# Reading an antibody interface with a DUF4258 domain-containing protein

Target sequence: MKIKYTTHAEERISCRFIKKEWVRKAINNPDKTIDVKNGKKQAIKKINSDKISVIYAEENNEIVVVTVYWGE

Starting antibody Fv: VH: QVQLVQSGAEVKKPGASVKVSCKASGYTFTEHGMHWVRQAPGQGLEWMGRINPKNGDTKYAPRLQDRVTMTRDTSTSTVYMELSSLRSEDTAVYYCARLNKKNLSLDYWGQGTTVTVSS VL: DVVMTQSPLSLPVTLGQPASISCKSSQSLTVAGVPTELNWFQQRPGQSPRRLIYEASNRDSGVPDRFSGSGSGTDFTLKISRVEAEDVGVYYCMQNLQLPYTFGQGTRLEIK

A model of the two together, with the target as the first chain:
């Protein structure tokens, strides 16, 4: 399934020093997935000694990353 | 302990340029963004732009985009902000501020650099 | 751009009394599953801004517990439970949801 990024998500990934490879790992092999409002999901993945959360929507067999941050 | 030490005050004529430095210490320079915020006398805070010190990528406030340039030198842990074509309304205190990469807030601020533009 | 509006702009307060500062944003700073993108800064006379609150309600290290932040969506409040002389200064809210980061106009707190 193809992963796309909103402009907001791109900025958050950059300014939080998060690698897109970590975002892909969180989406494809999460430690935990939570349903959040507006039909979006939160994928949580341990990265180094911390964790990242990826907020995404599933649209037309695509994954659209809305934002990414450190922690749960 | 995190410190941001800025260069000294500047007096400039309209049409000139100014370059302010901000030397960082007490943290890994390339792991936190650096932002610039200015404050005209008696006025509030205006965000100017930011630089990613790892790769040099910048984003500027639209009002200033054609006149501002931000650079960094990783060997000295220093960020620079240059403002060209100075006008009297550019008279302000210029602050560098570190972006906390986890909460994206400005957690440490430099002491400020006063730039006075007068004819 | 996200417009941040503070009220009041001038806030005279008696020592030991509470103070409350409102900040409103032109669009929601709350996104489901994401910490709220609202910050408060204090600027004492002649000094650089100091972060007080991040994520609407988290106090920064070393900030006294008489300061508290609250709110969600577009409406946010900074409260000082008992104003002390050292609290004199200008208080700014800031959104960090999107670039450019934008600040409220500031609220000048004074002891009357």
């Amino acid at each position: 399934m193809k992963i796309k990024y909103t402009t907001h998500a791109e900025e958050r990934i950059s300014c939080r020093f998060i690698k897109k490879e970590w975002v892909r790992k969180a989406i494809n092999n999460p430690d935990k997935t939570i349903d959040v409002k507006n039909g979006k999901k939160q994928a949580i993945k341990k990265i180094n000694s911390d964790k990242i959360s990826v907020i995404y929507a599933e649209e037309n067999n695509e994954i659209v990353v809305v934002t990414v941050y450190w922690g749960e | 302990q995190v410190q941001l030490v800025q260069s000294g005050a500047e007096v400039k004529k309209p049409g000139a340029s100014v370059k302010v430095s901000c030397k960082a210490s007490g943290y890994t320079f390339t792991e936190h963004g650096m932002h610039w915020v200015r404050q005209a006398p008696g006025q509030g805070l205006e965000w100017m732009g930011r630089i990613n010190p790892k790769n040099g990528d910048t984003k500027y406030a639209p009002r200033l985009q054609d006149r501002v340039t931000m650079t960094r030198d990783t060997s000295t842990s220093t960020v620079y902000m240059e403002l060209s074509s100075l006008r009297s309304e550019d008279t302000a205190v210029y602050y560098c501020a570190r972006l906390n990469k986890k909460n994206l807030s400005l957690d440490y601020w430099g002491q400020g650099t006063t730039v006075t533009v007068s004819s | 751009d996200v417009v941040m509006t503070q009220s009041p702009l001038s806030l005279p307060v008696t020592l030991g009394q509470p103070a409350s500062i409102s900040c409103k944003s032109s669009q929601s700073l709350t996104v489901a599953g994401v910490p709220t993108e609202l910050n408060w800064f204090q600027q004492r006379p002649g000094q650089s801004p100091r972060r007080l609150i991040y994520e609407a309600s988290n106090r920064d290290s070393g900030v006294p517990d008489r300061f508290s932040g609250s709110g969600s969506g577009t409406d946010f409040t900074l409260k000082i439970s008992r104003v002390e002389a050292e609290d004199v200064g200008v208080y700014y809210c800031m959104q960090n949801l999107q670039l450019p980061y934008t600040f409220g106009q500031g609220t000048r707190l004074e002891i009357k």

The target was a DUF4258 domain-containing protein. Residues are numbered sequentially along each chain, not by an antibody scheme. Binder residues carry the prefix VH or VL, and unprefixed residues belong to the target. Every structure and binding effect here was computed rather than measured.

The site centred on a helix bearing H8, E11, R12, C15 and R16, followed by F17 in a loop, with D50, Y69 and W70 on nearby strands. At the start, VH L104 lay against the helix, while CDR-H2 and CDR-H3 both met F17 and CDR-L1 rested on Y69. Salt bridges joined VH R50 to E11, VH K102 to D50 and VL E37 to R12. Each trial mutated the template, meaning the best design so far, and was judged against it.

## 1. VL V31Y and VL E37D

Once VL V31Y and VL E37D were made, the binder was predicted to grip the target more tightly than the starting design. In CDR-L1, the valine had lacked a steady partner, whereas the larger tyrosine reached V66 on a strand. The aspartate kept the salt bridge to R12 with a shorter side chain. Added packing was a plausible cause, though neither mutation was tested alone. Both entered the template.

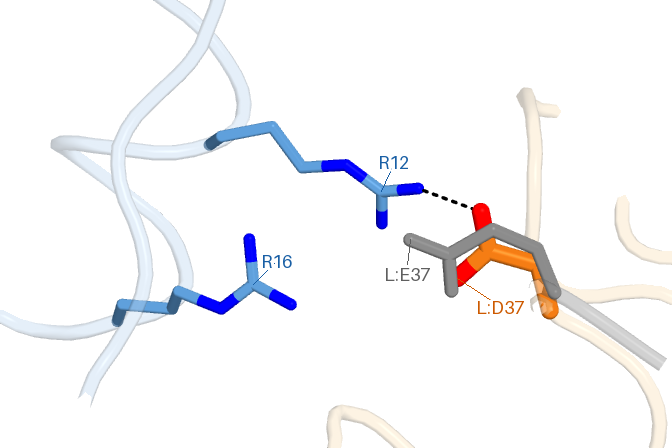
VL E37D near R12 and R16, with the old side chain in gray, the new one in orange and target residues in blue. Throughout, dashed lines are the polar contacts of just the one model drawn; the text counts only contacts that most of the models share.

## 2. VL Y31I and VL D37E

The binder bearing VL Y31I and VL D37E was predicted to stick less well than the template. Glutamate still paired with R12, but isoleucine lost the tyrosine's contact with V66, and VL V34 came away from T67. Hydrophobicity without the ring's reach may have been insufficient. The template stayed as it was.

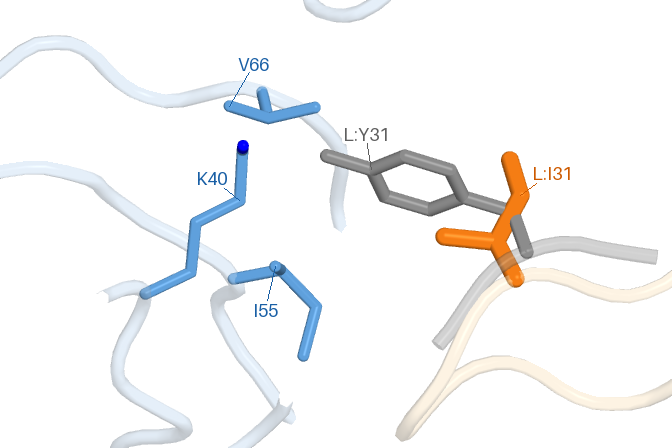
VL Y31I with K40, I55 and V66.

## 3. VH N52V and VH K101N

VH N52V with VH K101N was a probable impairment, and a large one. The asparagine in CDR-H2 had rested against F17, and the lysine in CDR-H3 against R16 and F17. Lysine's long hydrocarbon stem offers a packing surface that asparagine lacks, but the variant could not be placed reliably on the target, so its contacts were unknown. Neither mutation was kept.

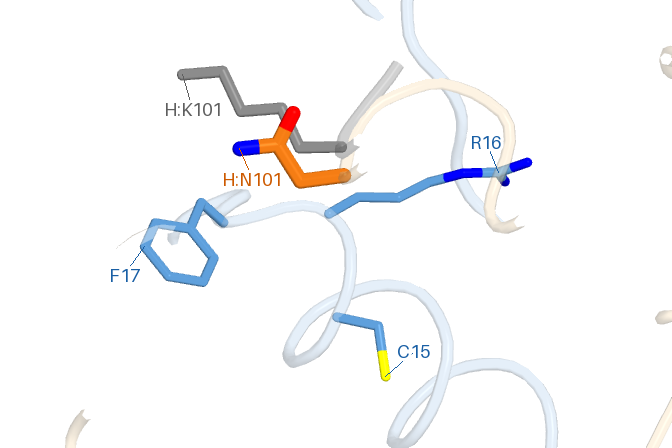
VH K101N with C15, R16 and F17.

## 4. VH T30V and VH P53D

Checked in silico, VH T30V with VH P53D looked like a downgrade and was dropped. VH position 30, in CDR-H1, only grazed F17 before and after. The aspartate in CDR-H2 lost the proline's faint contact with that ring, although the VH K102 backbone gained a hydrogen bond to R16. Trading a rigid proline for a charge beside a hydrophobic residue may have been the cost.

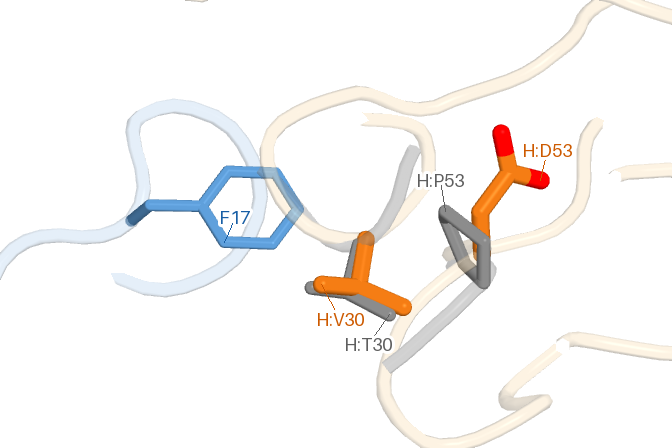
VH T30V and VH P53D with F17.

## 5. VH H32L and VL Y31V

With VH H32L and VL Y31V, the modelled grip was looser than before. Leucine in CDR-H1 brushed F17 just as histidine had, while valine gave up the packing on V66. VH K101 shifted from F17 to W70, and its backbone and that of VH K102 gained hydrogen bonds to R16. As in trial 2, the lost tyrosine contact was a suspect, though again not isolated. The template was retained.

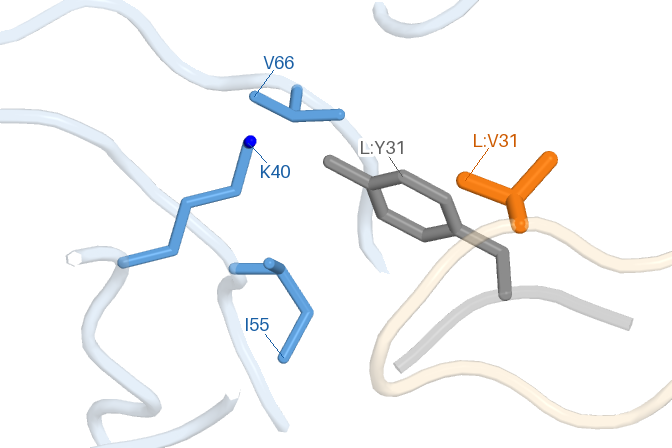
VL Y31V with K40, I55 and V66.

## 6. VL D60A

The predicted consequence of VL D60A was greatly strengthened binding, and it joined the template. Neither aspartate nor alanine at this CDR-L2 position touched the target consistently, so the contacts did not explain the gain. Removing a negative charge might have acted indirectly, through loop conformation or longer-range electrostatics.

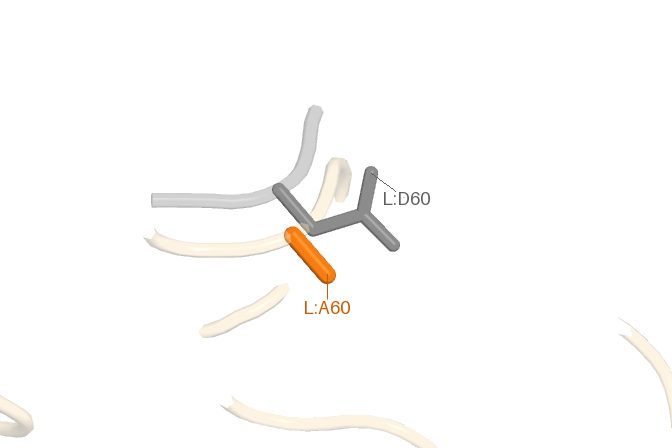
VL D60A, with no target residue near enough to be drawn.

## 7. VL P35K and VL N96T

Once VL P35K and VL N96T were in place, the binder was expected to hold on more tightly than the template, and both were carried forward. Lysine lay against Y69 as proline had, and threonine in CDR-L3 preserved the backbone hydrogen bond to R12.

The differences appeared elsewhere. The backbones of VH K101 and VH K102 gained hydrogen bonds to R16, and VL Y31 picked up H8 while leaving K40. VL A32 left K37, and VL G33 lost its backbone bond to Y69. This suggested a resettling of the interface, which could not be assigned to either mutation.

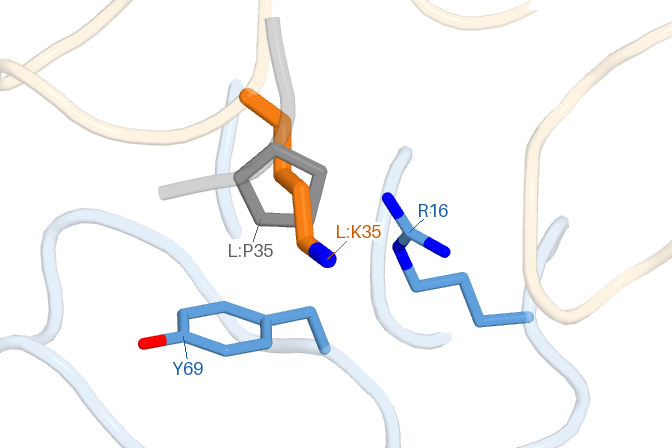
VL P35K with R16 and Y69.

## 8. VH K102R

The binder bearing VH K102R was computed to stick about as well as the template. Arginine reproduced lysine's salt bridge to D50, its packing against W70 and its backbone bond to R16. Either long, positive side chain apparently suited this spot, and the lysine remained.

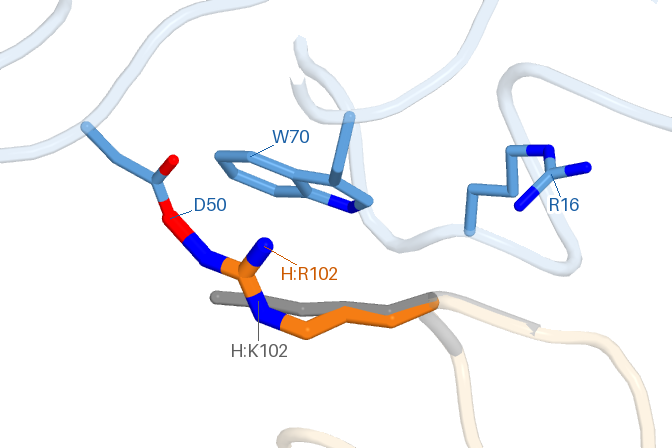
VH K102R with R16, D50 and W70.

## 9. VH L99F and VL D37L

VH L99F with VL D37L amounted to a severe predicted impairment. In CDR-H3, phenylalanine settled against C15, which leucine had only skimmed. At VL position 37, however, leucine could not form the salt bridge and scarcely met R12, and VL V34 lost contact with I55. Depriving an interface arginine of its acidic partner probably outweighed the new packing, although the bulkier ring could also have hurt. Both were discarded.

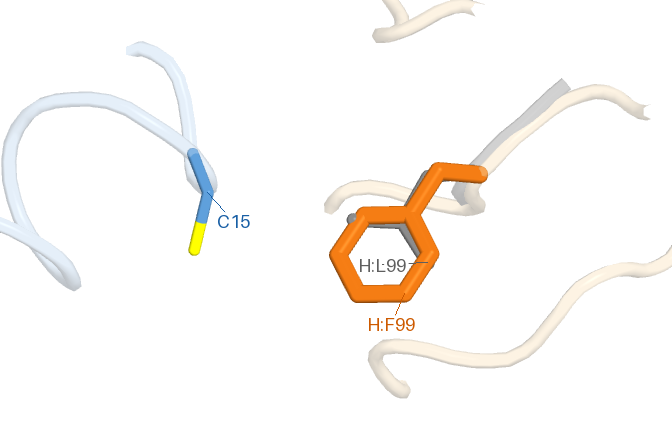
VH L99F with C15.

## 10. VH P53E and VH L104G

In silico, VH P53E with VH L104G looked like a major downgrade and was not kept. The leucine had spanned R12, C15 and R16, whereas glycine, with no side chain, only grazed R16. Glutamate lost most of the packing that proline now made on F17, and the CDR-H3 backbone bonds to R16 disappeared. New hydrogen bonds from VH N52 to the S14 backbone and from the VL L97 backbone to H8 did not compensate, nor did VH L99 resting on C15. Uncovering the helix was a likely contributor.

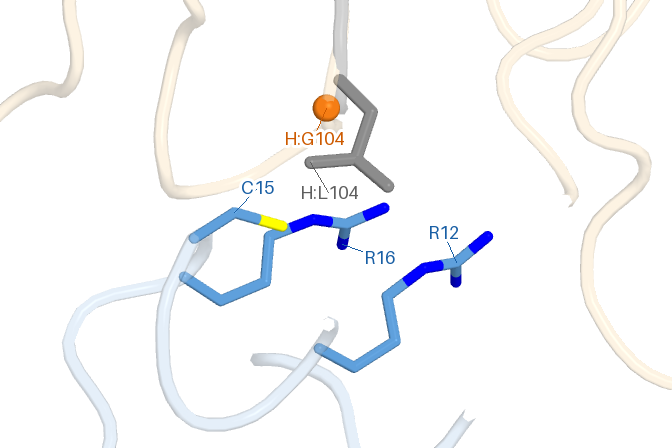
VH L104G with R12, C15 and R16.

## 11. VH N52M and VH K101Y

The variant with VH N52M and VH K101Y had a looser predicted grip than the template, which was retained. Methionine still met F17, while tyrosine kept the backbone bond to R16 and the packing against R16, F17 and W70. These unchanged partners left the decline unexplained.

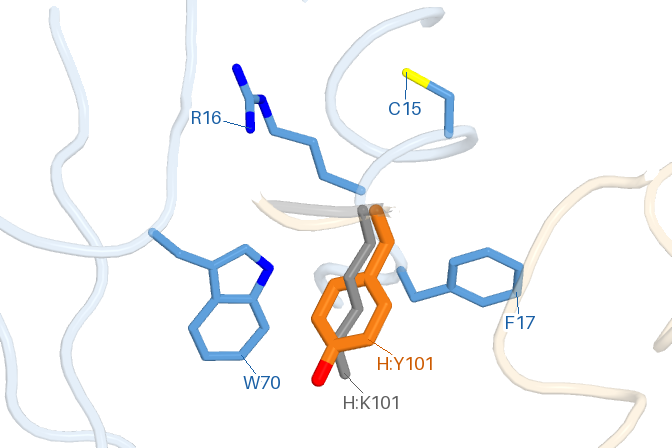
VH K101Y with C15, R16, F17 and W70.

## 12. VH K102R and VH N103D

The computed consequence of VH K102R with VH N103D was roughly preserved binding. Arginine again matched lysine's contacts, and aspartate, like asparagine, stayed at the fringe of R16. An acid near an arginine can look attractive, but no salt bridge formed here. The template did not change.

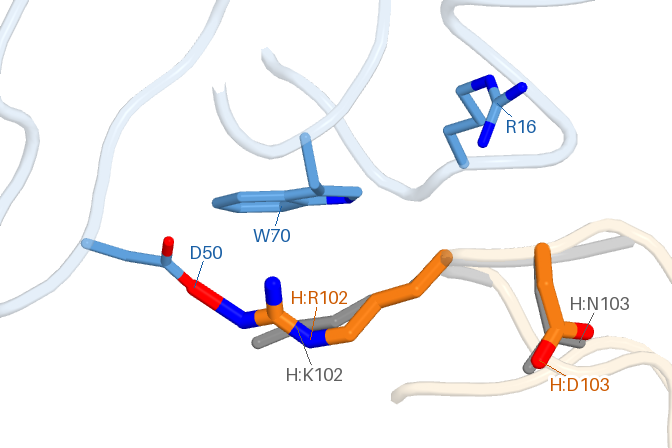
VH K102R and VH N103D with R16, D50 and W70.

## 13. VL K35D and VL L99F

Once VL K35D and VL L99F were made, the binder was predicted to grip more loosely, and neither was adopted. Aspartate exchanged packing on Y69 for a salt bridge to R16, while the CDR-H3 backbone lost its bonds to that arginine, perhaps through competition. In CDR-L3, phenylalanine hardly touched E11, where leucine had packed, and the bridge from VH R50 to E11 was lost. The new ion pair thus came with losses on both chains.

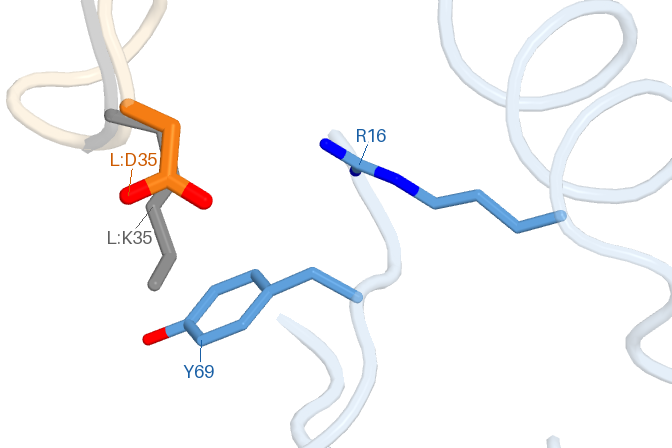
VL K35D with R16 and Y69.

## 14. VH R50E and VL L97T

The binder bearing VH R50E and VL L97T was modelled as sticking about as well as the template. The charge reversal in CDR-H2 removed the salt bridge to E11, and VL L99 also left that residue. In CDR-L3, threonine made a backbone hydrogen bond to R12, where leucine had lightly touched H8 and R12. Either the effects cancelled or the E11 contacts mattered little. The template stood.

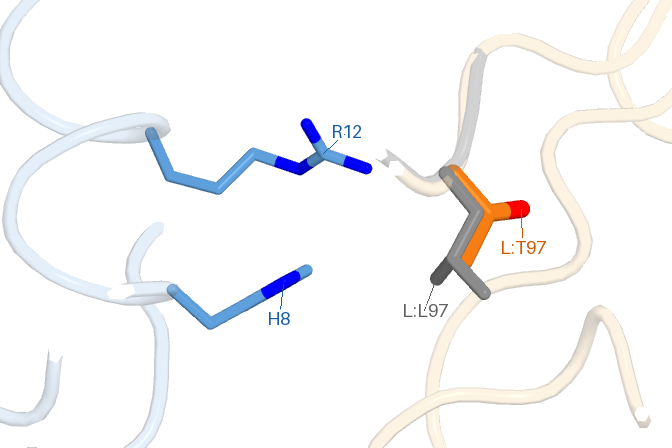
VL L97T with H8 and R12.

## 15. VL Y31E

VL Y31E was a probable wash in the predictions. Tyrosine had packed against H8, V66 and T67. Glutamate instead formed hydrogen bonds to H8 and T67 and salt bridges to R12 and R16, while lying against H8, R12 and T67. VL A32 replaced VL V34 on I55, and the CDR-H3 backbone bonds to R16 were lost. That loss, with the cost of stripping water from a charge, may have offset the new polar contacts. Tyrosine stayed.

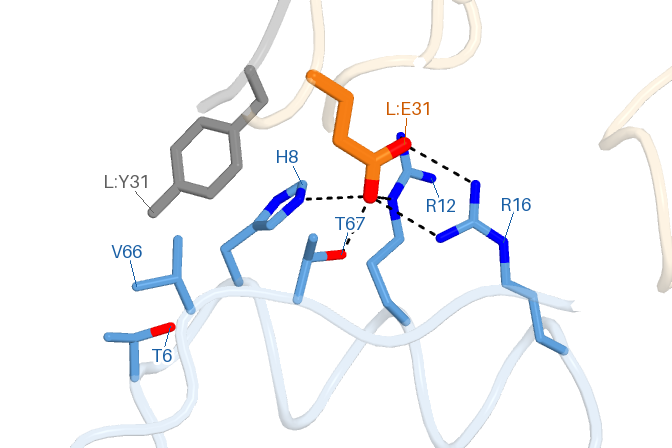
VL Y31E with T6, H8, R12, R16, V66 and T67.

## The best design and what the target favored

The template from trial 7 was the best overall, with far better predicted binding than the start. It carried VL V31Y, VL P35K, VL E37D, VL D60A and VL N96T, with VH unchanged.

Final sequence: VH: QVQLVQSGAEVKKPGASVKVSCKASGYTFTEHGMHWVRQAPGQGLEWMGRINPKNGDTKYAPRLQDRVTMTRDTSTSTVYMELSSLRSEDTAVYYCARLNKKNLSLDYWGQGTTVTVSS VL: DVVMTQSPLSLPVTLGQPASISCKSSQSLTYAGVKTDLNWFQQRPGQSPRRLIYEASNRASGVPDRFSGSGSGTDFTLKISRVEAEDVGVYYCMQTLQLPYTFGQGTRLEIK

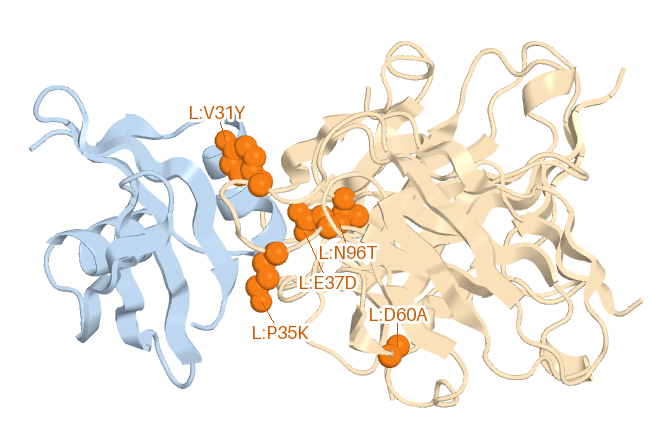
The final complex, with the target in pale blue, the binder in pale orange and side chains that differ from the start as orange spheres.

The predictions favored a binder that engaged the helix around R12 and R16. That meant a hydrophobic leucine at VH 104, an acid at VL 37, and backbone hydrogen bonds from VL 96, VH 101 and VH 102. Toward the strands, they favored lysine or arginine at VH 102 for D50 and W70, packing on Y69 from VL 34 and VL 35, and a side chain at VL 31 that reached the target, whether tyrosine or glutamate. Outside the contact surface, alanine was strongly preferred to aspartate at VL 60.

The changes to avoid were all tried in pairs, so their individual effects were less certain. The predictions disfavored variants that stripped VH 104 of its side chain, removed the acid at VL 37, placed valine or isoleucine at VL 31, put an acid at VH 53, or replaced VH N52 and VH K101 together beside F17. Extra salt bridges to R16 brought no predicted gain when its existing hydrogen bonds were lost in exchange.